Student: The target is a bacterial response regulator receiver protein: MKSIDILIADDEPHIVRALSFIFSKAGFVVDTAVNGEEALSKCRSLTPRIAFFDLVMPKLDGIQLCQLIKAETRQQTPYIIILTCKGQDIDKEMCLTAGANDFMTKPFSPKEVMEKVRFLLGEE

The starting nanobody, numbered sequentially, is: EVQLVESGGGLVQAGGSLGLSCSASGLTFTNYAMGWYRQAPGKQREFVARIRYFGTTKYADTVKGRFTISRDNAKNTVYLQMNSLKPEDTAVYYCSSEDYRREEYWGQGTLVTVSS

Predicted complex (target, then binder):
Amino acid sequence: MKSIDILIADDEPHIVRALSFIFSKAGFVVDTAVNGEEALSKCRSLTPRIAFFDLVMPKLDGIQLCQLIKAETRQQTPYIIILTCKGQDIDKEMCLTAGANDFMTKPFSPKEVMEKVRFLLGEE
Amino acid sequence: EVQLVESGGGLVQAGGSLGLSCSASGLTFTNYAMGWYRQAPGKQREFVARIRYFGTTKYADTVKGRFTISRDNAKNTVYLQMNSLKPEDTAVYYCSSEDYRREEYWGQGTLVTVSS
């Protein structure tokens, strides 16, 4: 079974393309999903270390996705970052309770995104 | 408001063991590398140990092999197991947190005294 570094789940093509480019150029193994059901399936089959989930997606939203993934795993992976929009009313406590580990607001800085991922992975 | 609260300090004989814990509140624990620093009277605060979310650790050379840092992300708690304690380990031990932006929070400290 092949594992990946990063899964990106968002139904907006430009977000998926931007994040995929940033991480692939840095040498990470990346896969993508365009809805929550695809994201769940890939979490099960590819065991990503870090996952970016858009809060609002077709099929399963980001909160539902967190709940399902955390119900299935006792490991600390994936580390889940919820993608939100500026001005979006988000209940961060609800997301954290559901299993999210962090949040990022779109539009995001490529530098900030990469710093966060490198910090999480803890490589020297 | 962020609070880091240490516990487990006390008096112990040289060669003995002591476990410290630190409970964190008011922050998203999983965003932080957690660590321990110590400060002996009249000295600068010095690094002891750090642990990242995925479990990668780093230790000061002076404690390597004797101290073990661990974290329980479900309980928002970081631990420091101190074995083979020496009088030189006497210090106030501080829990610390740091995120990717270098934002730091500190506890108030717990005193560890190692007697000869």

Tutor: Every structure and outcome here is a model's prediction, plausible but unverified by experiment.

Student: The first design combines T30V and Y53S. The binder's Thr30, in CDR1, hydrogen-bonds with the target's Tyr79 and Asn101. Its Tyr53, in CDR2, rests on Gln76 and Tyr79 and bonds to Gln76 and Asn101. Weaker or stronger?

Tutor: Far weaker, by prediction, with no reliable placement on the target. Losing a ring and polar groups could explain that, but neither edit can be singled out.

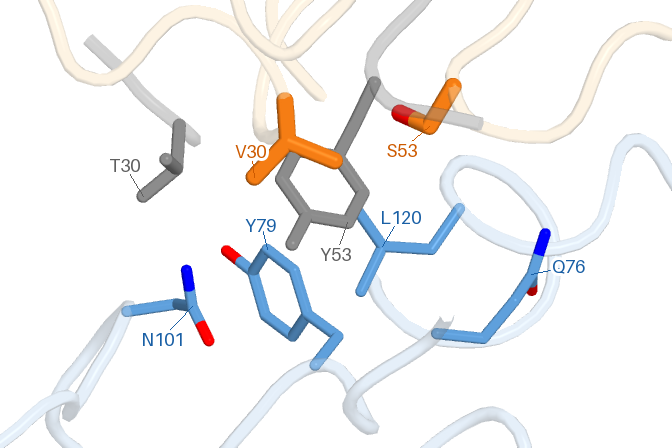
T30V and Y53S near target Gln76, Tyr79 and Asn101, with old side chains gray, new ones orange and target residues blue. These views use one predicted model apiece and draw its polar contacts as dashes; the text counts only contacts that most of the models share.

Student: Does T30E alone, at that same threonine, make a better binder?

Tutor: No, a much poorer one in the model, which cannot dock it convincingly. Glutamate may be too long for the space beside the target's Tyr79 and Asn101.

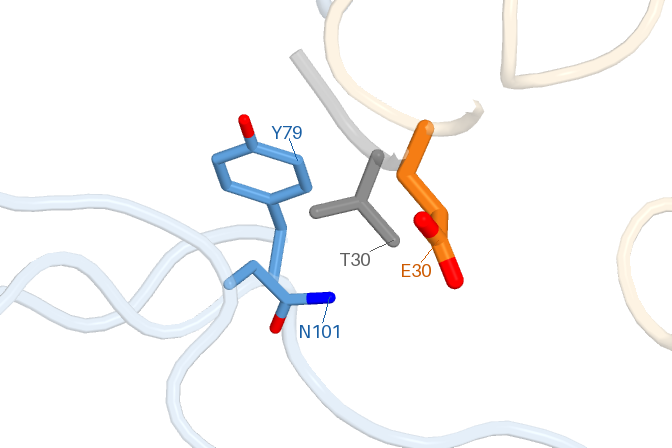
T30E beside target Tyr79 and Asn101.

Student: The binder's Asp99, in CDR3, only grazes the target's Phe119. Is it true that D99W binds more poorly?

Tutor: Yes, far more poorly, and its predicted position is uncertain. So slight a contact explains little; perhaps tryptophan disturbs the loop's shape.

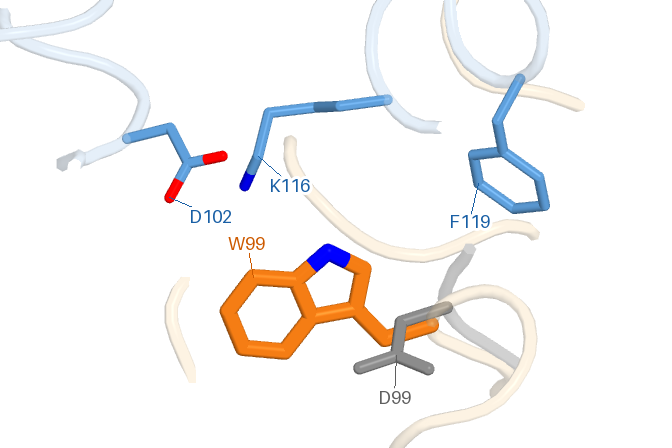
D99W laid onto the earlier pose, near target Lys116 and Phe119.

Student: Next come N31I and Y100T. The binder's Asn31, in CDR1, hydrogen-bonds to the target's Tyr79 and Asp102. Its Tyr100, in CDR3, bonds to Glu112 and lies against Glu112, Glu115, Lys116 and Phe119. Is this a downgrade?

Tutor: Yes, a large predicted downgrade, with no trustworthy complex. Isoleucine's side chain cannot hydrogen-bond and threonine covers little helix surface, so either could be responsible.

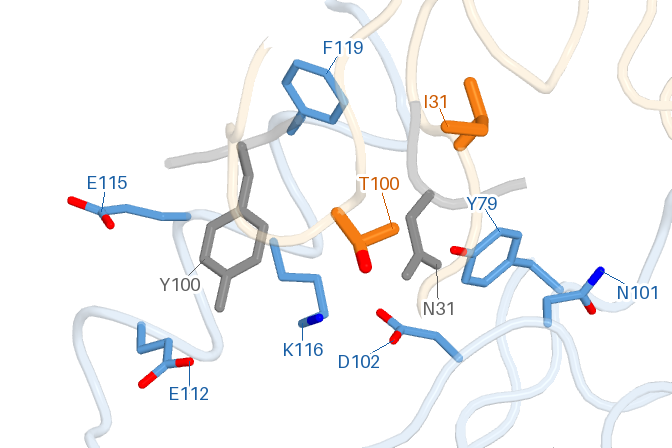
N31I and Y100T laid onto the earlier pose, near target Tyr79, Asp102, Glu112 and Phe119.

Student: With T30D and E98V, would the binder hold on more firmly? Its Thr30 bonds to the target's Tyr79 and Asn101, while Glu98, in CDR3, just brushes Phe119.

Tutor: Yes, more firmly, the model predicts, making this the best design so far. Asp30 bonds to the target's Asn101 but not Tyr79, and Val98 still only brushes Phe119. The binder's Tyr53 also loses its Gln76 bond, and Phe54 its contact with Thr77. These contacts don't explain the gain, and neither edit can claim it alone.

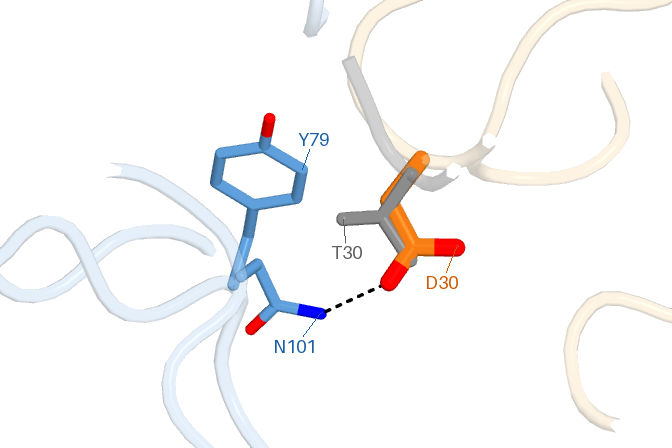
T30D beside target Tyr79 and Asn101.

Student: Keeping both edits, is binding preserved with F54W? The binder's Phe54, in CDR2, nestles among the target's Arg49, Ile50, Tyr79, Leu120 and Leu121.

Tutor: No, predicted binding is greatly reduced. Tryptophan keeps most of those neighbours but trades Ile50 for Gln76, suggesting that the larger ring sits less well in this mostly hydrophobic pocket.

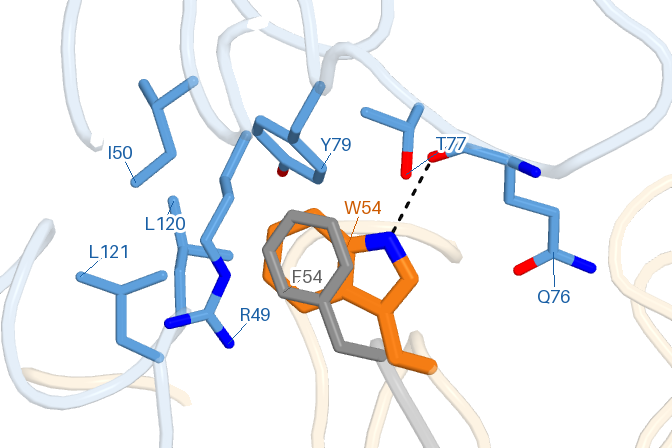
F54W among target Arg49, Ile50, Gln76, Tyr79, Leu120 and Leu121.

Student: Now Y53F with Y100I. The binder's Tyr53 leans on the target's Tyr79 and bonds to Asn101; Tyr100 covers the helix from Glu112 to Phe119. Weaker or stronger?

Tutor: Much weaker in the prediction, without a dependable pose. Both hydroxyls and one ring disappear together, so we can't tell whether phenylalanine alone would do at 53.

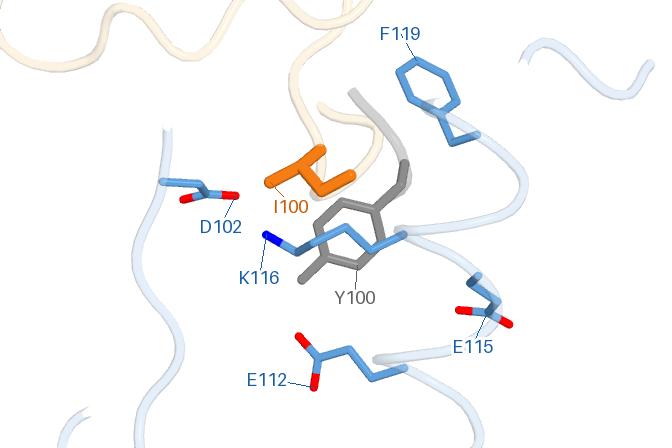
Y100I laid onto the earlier pose, near target Glu112, Glu115, Lys116 and Phe119.

Student: F54Y adds just a hydroxyl to the ring beside the target's Ile50, Leu120 and Leu121. Is it a better binder than the best design so far?

Tutor: No, it is predicted to be far poorer, and no clear binding mode emerges. The pocket probably lacks room, or a partner, for a buried hydroxyl.

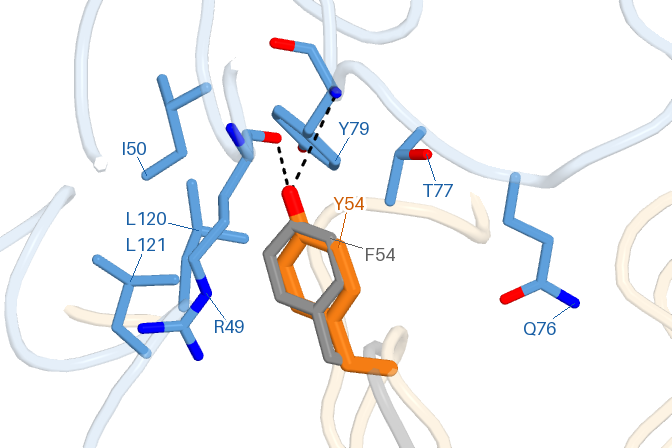
F54Y among target Arg49, Ile50, Tyr79, Leu120 and Leu121.

Student: D30G removes the binder side chain at the position bonding to the target's Asn101. Am I right that it binds more poorly?

Tutor: Yes, binding is predicted to fall. Gly30 makes a backbone hydrogen bond to the target's Tyr79 but loses Asn101. Aspartate evidently contributes, perhaps through that bond or by keeping the loop less flexible.

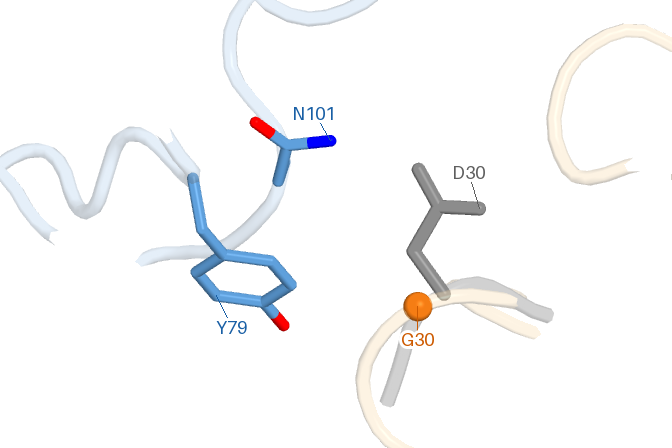
D30G beside target Tyr79 and Asn101.

Student: N31F replaces the binder amide that bonds to the target's Tyr79 and Asp102. Should that count as a downgrade?

Tutor: Yes, a steep one in the model, which leaves the docking unresolved. A bulky nonpolar ring is probably a poor neighbour for the charged Asp102, and it cannot replace those bonds.

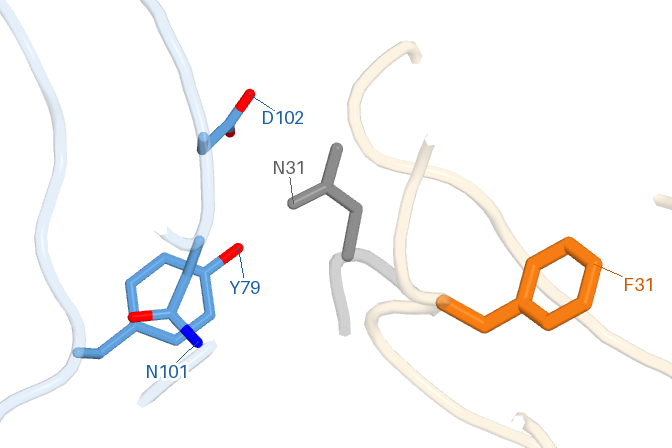
N31F laid onto the earlier pose, near target Tyr79, Asn101 and Asp102.

Student: Would Y53R, replacing the binder's tyrosine against the target's Tyr79 and Asn101, give a firmer hold?

Tutor: No, the predicted hold is far looser, with no convincing arrangement. Arginine can donate hydrogen bonds, but its flexible, charged chain may be a poor substitute for a ring against Tyr79.

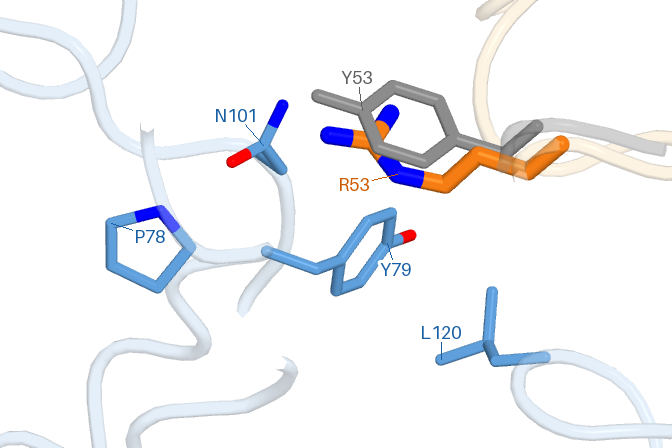
Y53R near target Pro78, Tyr79, Asn101 and Leu120.

Student: Is binding preserved with F54E and R101T? The binder's Phe54 fills the pocket by the target's Leu120 and Leu121, while its Arg101, in CDR3, now hardly reaches Glu112.

Tutor: No, computed binding drops sharply, and the placement is unreliable. Burying a charge among leucines is the likelier problem, though the two edits aren't separated.

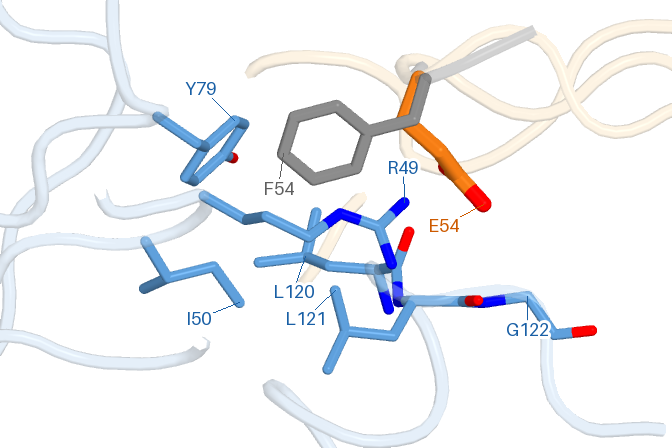
F54E laid onto the earlier pose, among target Arg49, Ile50, Tyr79, Leu120 and Leu121.

Student: Y53N with D99Y changes the binder's ring on the target's Tyr79 and the aspartate skimming Phe119. Weaker or stronger?

Tutor: Far weaker, as predicted, with no settled pose. Asparagine gives up the ring's packing, and tyrosine at 99 may repeat tryptophan's trouble. Either could account for it.

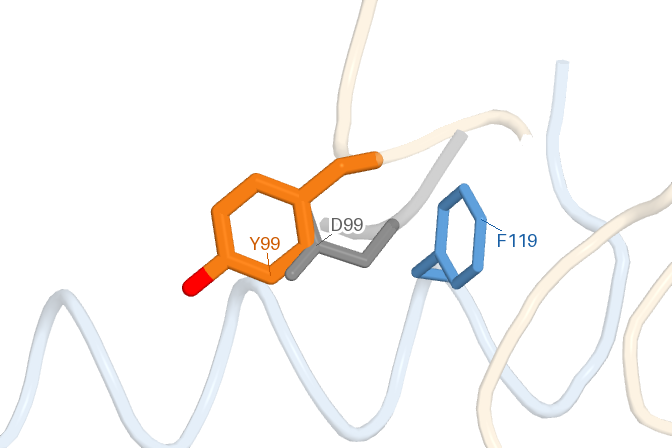
D99Y laid onto the earlier pose, near target Phe119.

Student: Does Y100V alone make a better binder? The binder's tyrosine there touches the target's Glu112, Glu115, Lys116 and Phe119.

Tutor: No, the model finds it much poorer and cannot place it with confidence. Valine is probably too short to span those helical turns, and it has no hydroxyl for Glu112. That fits the paired designs with threonine and isoleucine here.

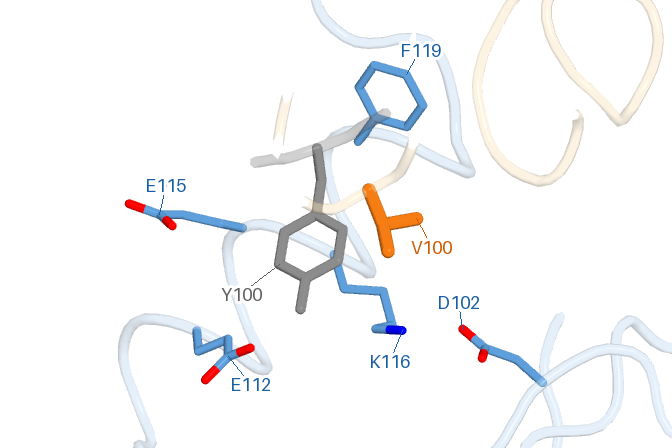
Y100V laid onto the earlier pose, near target Glu112, Glu115, Lys116 and Phe119.

Student: The binder's Arg52, in CDR2, lies against the target's Phe119 and Gly122. Is it true that R52V binds more poorly?

Tutor: No, it is predicted to bind more strongly and becomes the best design so far. Val52 keeps only the Gly122 contact, so the contacts don't show why. Arginine made no salt bridge, and a compact nonpolar residue may suit this helix end better.

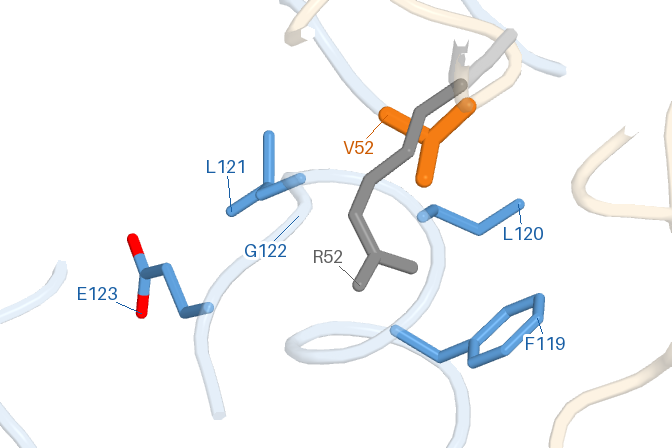
R52V near target Phe119, Leu120, Leu121 and Gly122.

Student: With Val52 kept, N31Q lengthens the binder amide that bonds to the target's Tyr79 and Asp102. Is that a downgrade?

Tutor: No, a predicted upgrade, and it is carried forward. Gln31 gives up both bonds, stays against Asp102 and hydrogen-bonds to the backbone of the target's Asn101. The extra reach may allow a better-placed bond while keeping the position polar.

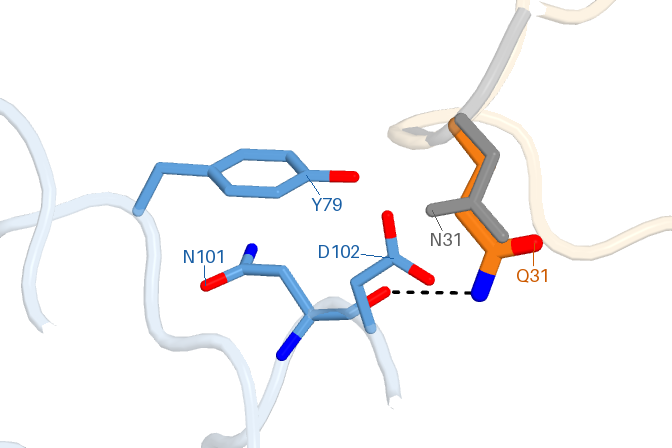
N31Q beside target Tyr79, Asn101 and Asp102.

Student: Which design is best overall?

Tutor: The one with T30D, N31Q, R52V and E98V, which has a confidently modelled interface and is predicted to bind far better than the start: EVQLVESGGGLVQAGGSLGLSCSASGLTFDQYAMGWYRQAPGKQREFVARIVYFGTTKYADTVKGRFTISRDNAKNTVYLQMNSLKPEDTAVYYCSSVDYRREEYWGQGTLVTVSS

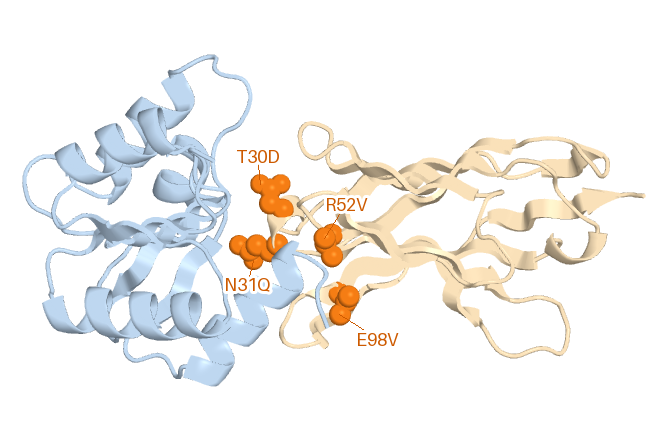
The final complex, target pale blue and binder pale orange, with side chains that differ from the start as orange spheres.

Student: What does this target want from a binder?

Tutor: The predictions favor three aromatic anchors on the binder: Phe54 in the pocket formed by the target's Arg49, Ile50, Tyr79, Leu120 and Leu121; Tyr53 against Tyr79; and Tyr100 along the helix, bonded to Glu112.

Around the target's Asn101 and Asp102, they favor polar residues of suitable length, Asp30 and Gln31. Near Phe119 and Gly122, small nonpolar residues fit: Ala33, Val52 and Val98, although Val98's own benefit is unproven. The binder's Thr56 adds a bond to the backbone of Leu121, and its Arg101 a salt bridge to Glu112.

They disfavor enlarging Phe54 even by a hydroxyl, swapping either tyrosine for a nonaromatic residue, glutamate or glycine at 30, and bulky rings at 31 or 99.